Mutating a nanobody against a Xenorhabdus RelE/ParE toxin

The target was a RelE/ParE family toxin, or possibly one domain of it, from a type II toxin-antitoxin system of an unclassified Xenorhabdus.

Target sequence: MPSIIWLRSALHDVERIHRFWKQRDTAIASRAVSVIRQGVKLLLKHPQSGRPAEGFESEYCELLIDFGDSGFMILYRYDGKQVSIINVKHQRELGY

Starting nanobody: QVQLQESGGGLVQAGGSLRLSCAASGRGFSILSAGWFRQAPGTEREFVAAIIWRSGNTYYADSVKGRFTISIDKAKNTVYLQMNSLKPEDTAVYYCAAIVYTKPRGYVLYWGQGTQVTVSS

Structure prediction before any mutation:
Amino acid sequence: MPSIIWLRSALHDVERIHRFWKQRDTAIASRAVSVIRQGVKLLLKHPQSGRPAEGFESEYCELLIDFGDSGFMILYRYDGKQVSIINVKHQRELGY
Amino acid sequence: QVQLQESGGGLVQAGGSLRLSCAASGRGFSILSAGWFRQAPGTEREFVAAIIWRSGNTYYADSVKGRFTISIDKAKNTVYLQMNSLKPEDTAVYYCAAIVYTKPRGYVLYWGQGTQVTVSS
């Protein structure tokens, strides 16, 4: 079963998302982080469940995590042994 | 949009059994994988079990192996968690999660709203 690595960029992104939601509701902020962190564990069971990311090489994929009226796009790379989480953004943000 | 709805939670004595269900509903979707997670108060949500839709391959957290069984009904787009030999430490809100493919959104992970399981001693 593939291992999972969180790159520093993805950790910073999750912190940014947490700060964004904390301004609105601390419970929502905690839930947002939880659905992201724990959701990627399901990805480990089927790492090719994302679509190829536009503008990236073929091993780079995106998975959307649904979250109420918004969602989180996960940019990750799967090299056959390891899933590397590269960035996390709100669904409508531009670029990584 | 796809919605996941859990059911089957409740209060049960230690040593007892419960069966949770998670039904996926919506239009124009295919499920790739599904799983169960749980969260007790003051703790992080933790993985319990997962199943790959096409192959039927299953995965379990060590804490539930031999006691819990995940299964699916493909015709009903439903995933189940049979929980046997329940212990007080199994008390938690149980959440369903699924990765699905939909034409407008592509590959999407959805979470359910949760169902409470309480195991009394």

The site on the target comprised a helical stretch including V35, R37, Q38, G39, L42 and K45, the adjoining segment from H46 to R51, and a strand from E62 to D66. Residues are numbered sequentially along each chain, without an antibody numbering scheme.

All structures and effects on binding came from computer prediction, and none was measured. Each mutant was built on the best design so far, called the template, and compared with it.

1. After L109Y, the nanobody was predicted to lose much of its affinity. In CDR3, L109 had nestled against target G39, L42, L63 and I65, with backbone hydrogen bonds to L64 and D66. The mutant had no reliable pose, perhaps because tyrosine was too long and polar for that greasy hollow.

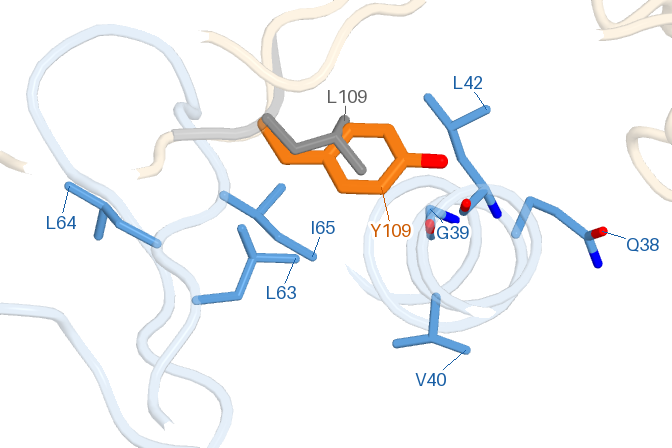
L109Y overlaid on the template's pose near target G39, L42, L63 and I65, with the old side chain gray, the new one orange and target residues blue. In every panel, a dashed line is a polar contact in that particular model; some don't hold up in repeat predictions, and the text doesn't count them.

2. For Y107F, the computed call was no difference. Both rings lay against target S49, G50 and R51, and this CDR3 residue kept its backbone bond to target L64. Binder V108 added a contact with target D66. The hydroxyl seemed dispensable, but the template stayed.

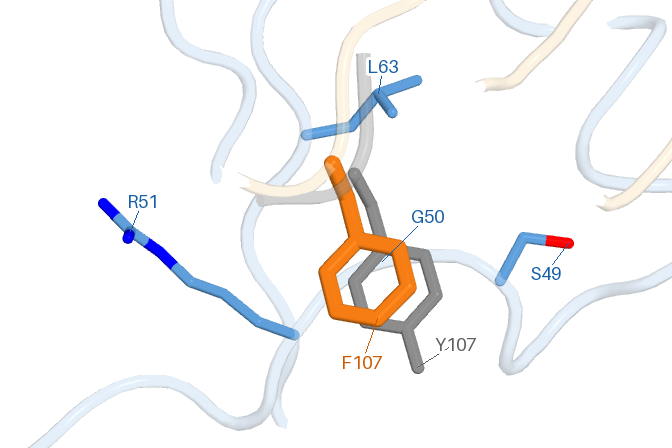
Y107F beside target S49, G50 and R51.

3. S33T with I99M appeared highly detrimental to predicted binding. S33 in CDR1 had only grazed target L42 and H46, whereas I99 in CDR3 had rested on L42, S49 and L63. No convincing pose emerged. Flexible methionine may have fitted less well than branched isoleucine, though neither mutation was tested alone.

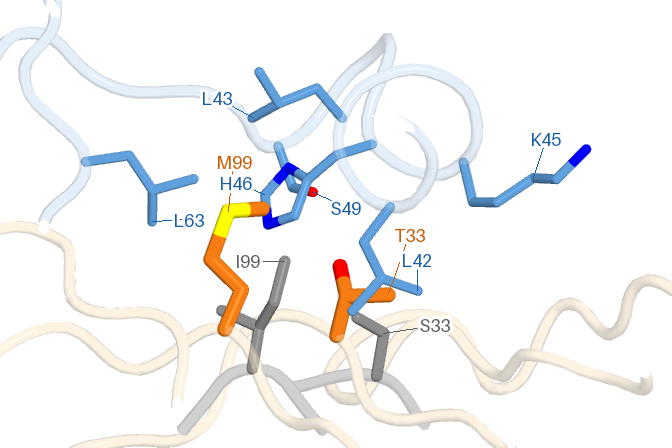
I99M and S33T with target L42, H46, S49 and L63.

4. L32F with A97S was a probable severe impairment in the model. L32 in CDR1 had touched target S49, and A97 in CDR3 had just reached target L42. With the mutant's placement uncertain, the contacts could not show whether added bulk or added polarity was at fault.

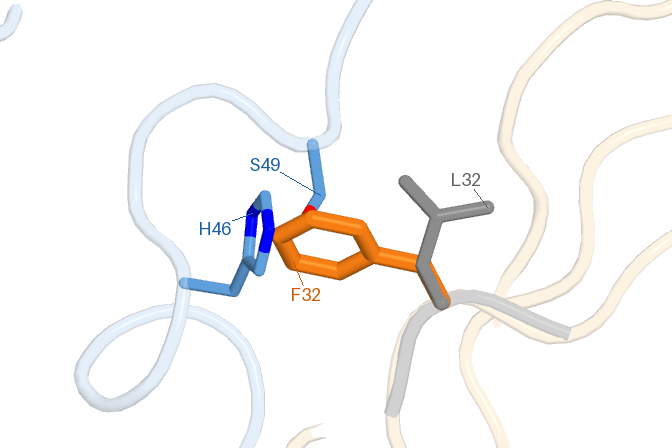
L32F overlaid on the template's pose near target H46 and S49.

5. With S33I and N57I, the nanobody gained predicted affinity. Where serine had made glancing contact, I33 settled against target L42, K45 and H46, and binder I99 now also reached target L43. Position 57 in CDR2 had no consistent contact before or after. Better hydrophobic packing at 33 was the likelier explanation, although it was not isolated. Both mutations entered the template.

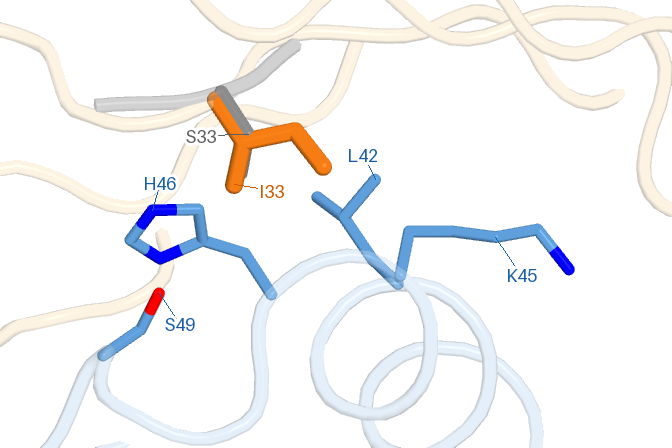
S33I beside target L42, K45 and H46.

6. The prediction for I33S with G35K was much worse binding, with no dependable pose. The reversion removed the side chain that had covered target L42, K45 and H46. Serine had been tolerated in the starting design, so suspicion fell on the long, charged lysine replacing a CDR1 glycine close to target L42.

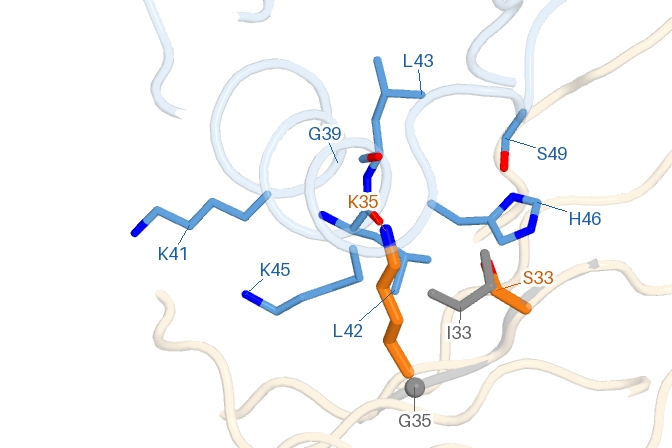
I33S and G35K overlaid on the template's pose near target L42, K45 and H46.

7. I99T with Y107N looked very damaging to modelled binding. T99 kept target S49 but lost L42, L43 and L63. N107 formed a hydrogen bond to the target's S49 backbone while giving up G50, R51 and the backbone bond to L64. One new polar contact apparently could not make up for those losses.

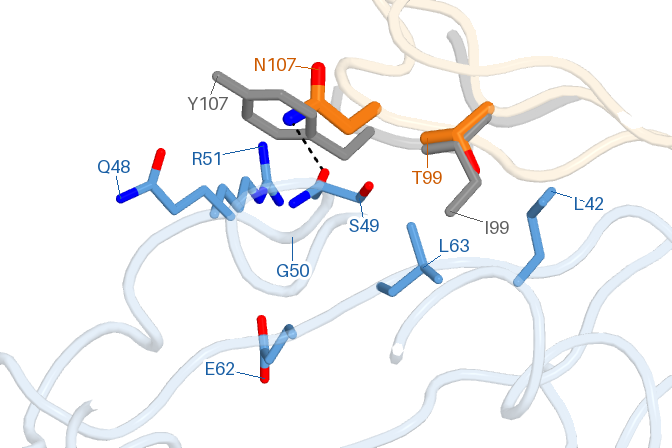
Y107N and I99T with target L42, S49, G50, R51 and L63.

8. R105N with L109N came out as a likely major setback for predicted binding, and the nanobody could not be placed reliably. R105 in CDR3 had formed a salt bridge with target D66, and L109 had filled the hollow by target L42, L63 and I65. Asparagine supplied neither the charge nor the hydrophobic surface.

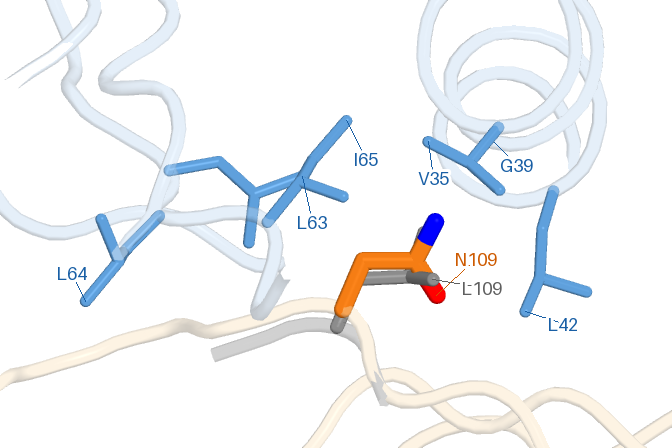
L109N overlaid on the template's pose near target L42, L63 and I65.

9. After Y107A, computed affinity rose. Alanine gave up the ring's contacts with target S49 and R51 but kept G50 and the backbone bond to L64. Lost contacts do not readily explain a gain, but a smaller side chain may have let CDR3 sit more comfortably against the strand. This mutant became the template.

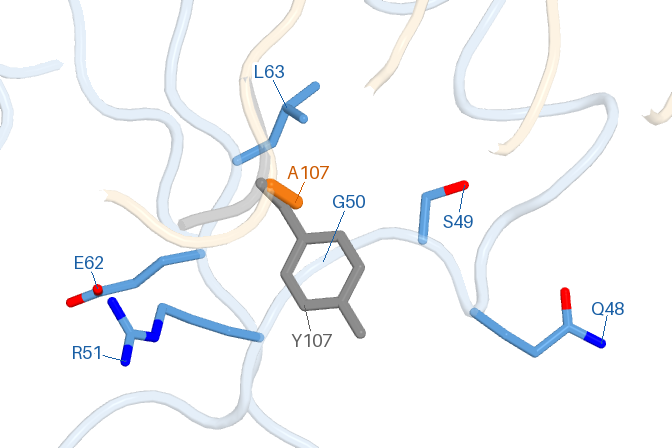
Y107A beside target S49, G50 and R51.

10. For G35I, the model's verdict was far worse, with no credible pose. The binder's glycine had lain just within reach of target L42. As with lysine earlier, there seemed to be no room for a large side chain, even a hydrophobic one.

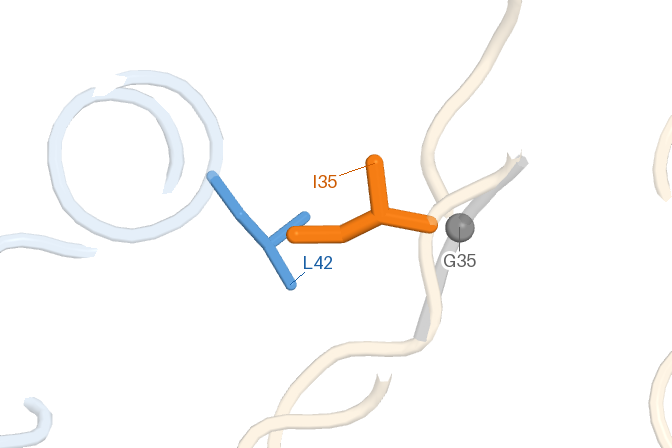
G35I overlaid on the template's pose near target L42.

11. R105Y with L109F appeared very harmful to predicted binding. The pair removed the charge facing target D66 and put a ring where leucine had met target G39, L42, L63 and I65. No trustworthy pose remained to separate the two effects.

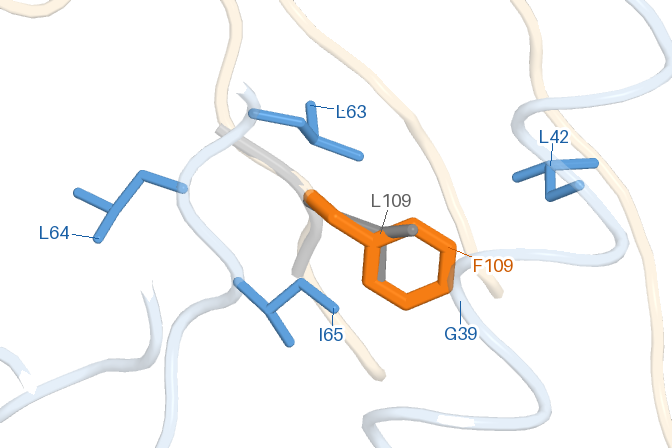
L109F with target G39, L42, L63 and I65.

12. Y59S was probably a wash, according to the prediction. Serine touched target K45 just as tyrosine had, suggesting that this CDR2 position did not need a ring. The template kept Y59.

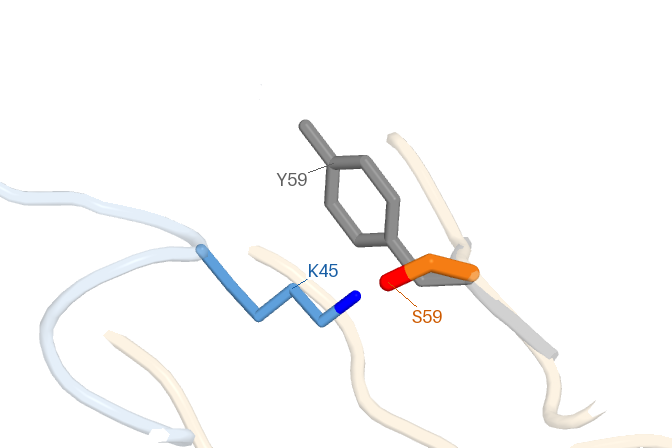
Y59S beside target K45.

13. With Y59F and R105M, the nanobody was expected to lose affinity. F59 still leaned on target K45, but M105 lost the salt bridge to target D66 and only brushed R51 and L64. Since position 59 had tolerated a bigger change, the missing charge was the likelier cause.

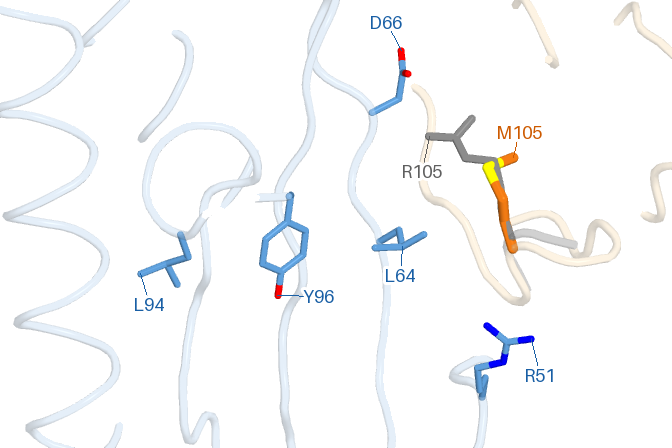
R105M near target R51, L64 and D66.

14. The computed call on I57S with I99N was far worse, and the pose became uncertain. I57 had made no lasting contact, while I99 had covered target L42, L43, S49 and L63. Placing a polar amide against those leucines was the more plausible problem.

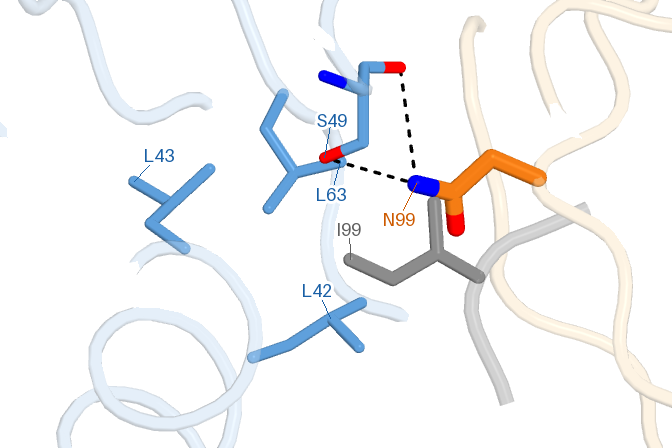
I99N with target L42, L43, S49 and L63.

15. Y59N with L109F appeared detrimental to modelled binding. N59 added a hydrogen bond to target K45. F109 kept leucine's contacts and also reached target Q38, but binder W111 lost its hydrogen bond to the target's V35 backbone. A ring could therefore fit at 109, though perhaps by disturbing a neighbour.

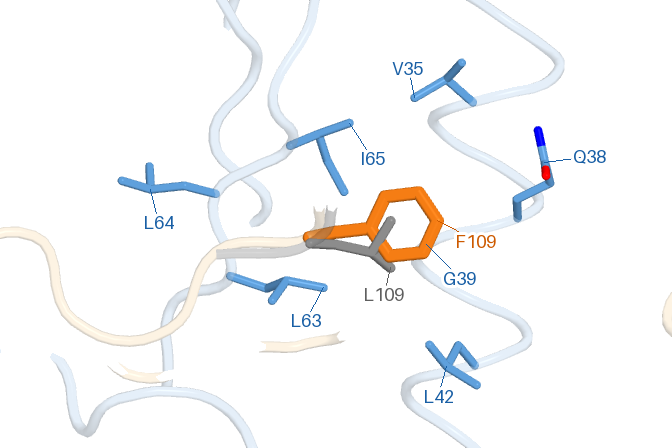
L109F among target V35, Q38, G39, L42, L63 and I65.

16. I52E with R105I was a probable impairment by the model's estimate. In CDR2, E52 still touched target H46. I105 made a backbone hydrogen bond to target R51 but had no salt bridge to D66. This again pointed to the arginine, although the glutamate may have contributed.

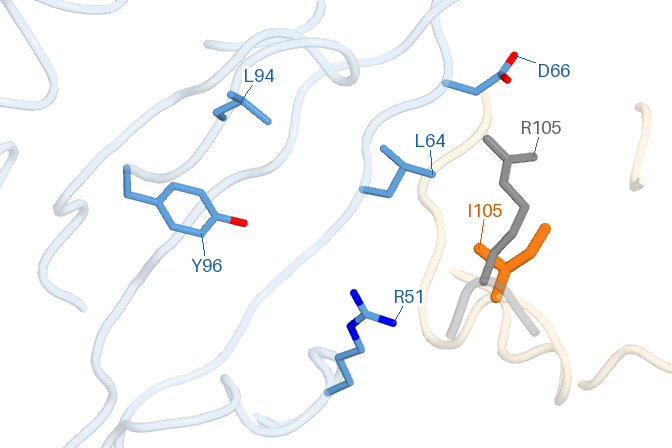
R105I near target R51, L64 and D66.

17. After P104S and A107S, predicted affinity increased. In CDR3, P104 had made a backbone hydrogen bond to target R51, whereas S104 had no persistent contact. S107 kept target G50 and the backbone bond to L64, and added a hydrogen bond to the S49 backbone. That bond may have helped, as may a more flexible loop without proline. Both mutations were carried forward.

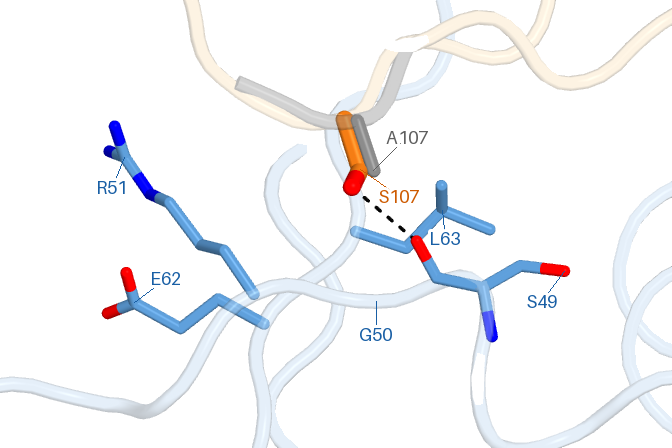
A107S beside target S49, G50 and R51.

18. For L32M with I33V, the prediction was little or no difference. M32 touched target S49 as leucine had, and V33 held target L42 and H46 but lost K45. Binder S107 gained a hydrogen bond to the target's R51 backbone. These conservative swaps seemed tolerable, and the template was unchanged.

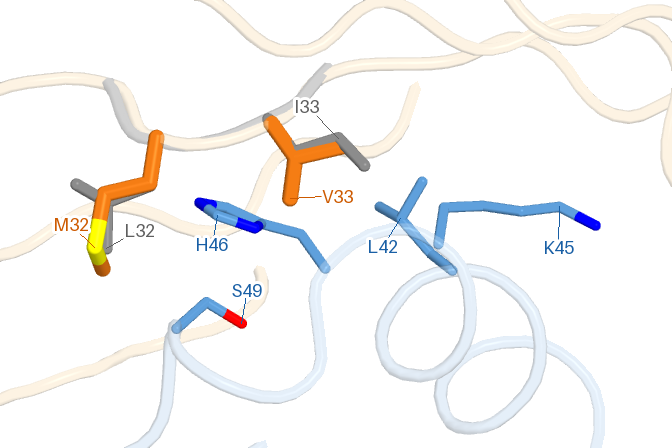
I33V and L32M with target L42, K45, H46 and S49.

19. S107R with Y110E appeared strongly detrimental to computed binding. R107 kept serine's hydrogen bonds and spread over target S49, G50 and R51. Y110 in CDR3 had lain against target D66, so glutamate brought two negative charges together. Repulsion was a plausible cause, though renewed bulk at 107 may also have hurt.

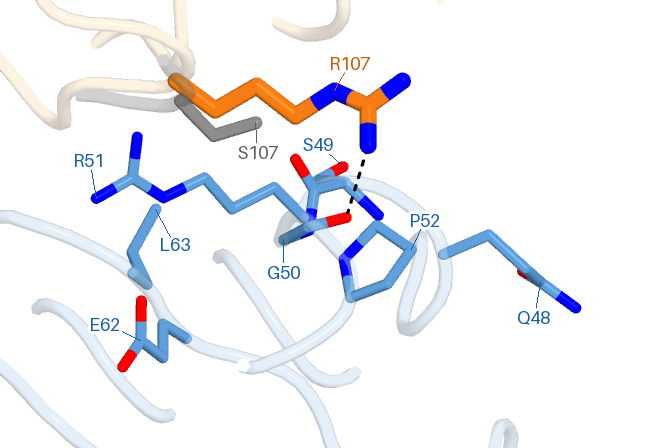
S107R beside target S49, G50 and R51.

The best design overall was mutant 17, which differed from the start by S33I, N57I, P104S and Y107S. It had a confidently modelled interface and was predicted to bind far better than the starting nanobody.

Final sequence: QVQLQESGGGLVQAGGSLRLSCAASGRGFSILIAGWFRQAPGTEREFVAAIIWRSGITYYADSVKGRFTISIDKAKNTVYLQMNSLKPEDTAVYYCAAIVYTKSRGSVLYWGQGTQVTVSS

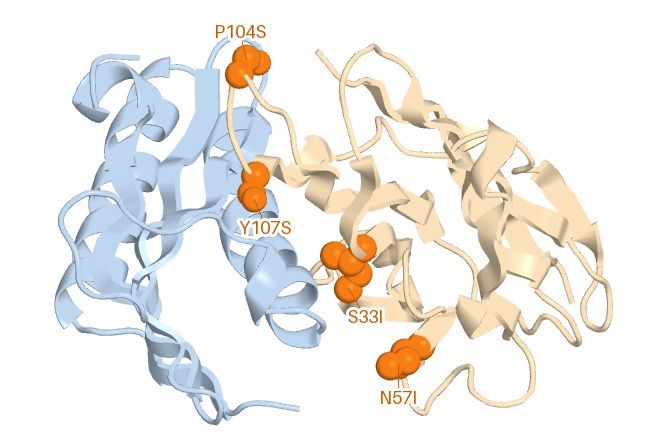
The final complex, with the target pale blue, the nanobody pale orange and side chains that differ from the start shown as orange spheres.

The predictions favored hydrophobic cover for the target patch around L42 and L63: leucine at binder position 109, isoleucine at 99, and isoleucine or valine at 33, with glycine leaving room at 35. Along the target strand, they favored backbone bonds from binder 107 and 109 to L64 and D66, a small serine or alanine at 107, and arginine at 105 to pair with D66. Binder positions 32 and 59 seemed more forgiving.

The framework also contributed, although it was never varied. Binder F37, R45, F47 and W111 lay along the target helix, and binder E44 formed a salt bridge with target R37.

The changes to avoid, by these predictions, were bulk at binder 35, rings at 109, polar residues at 99 or 109, loss of the charge at 105, and an acid at 110 beside target D66. Several of these warnings rested on paired mutations, so they were less certain than those from G35I and L109Y alone.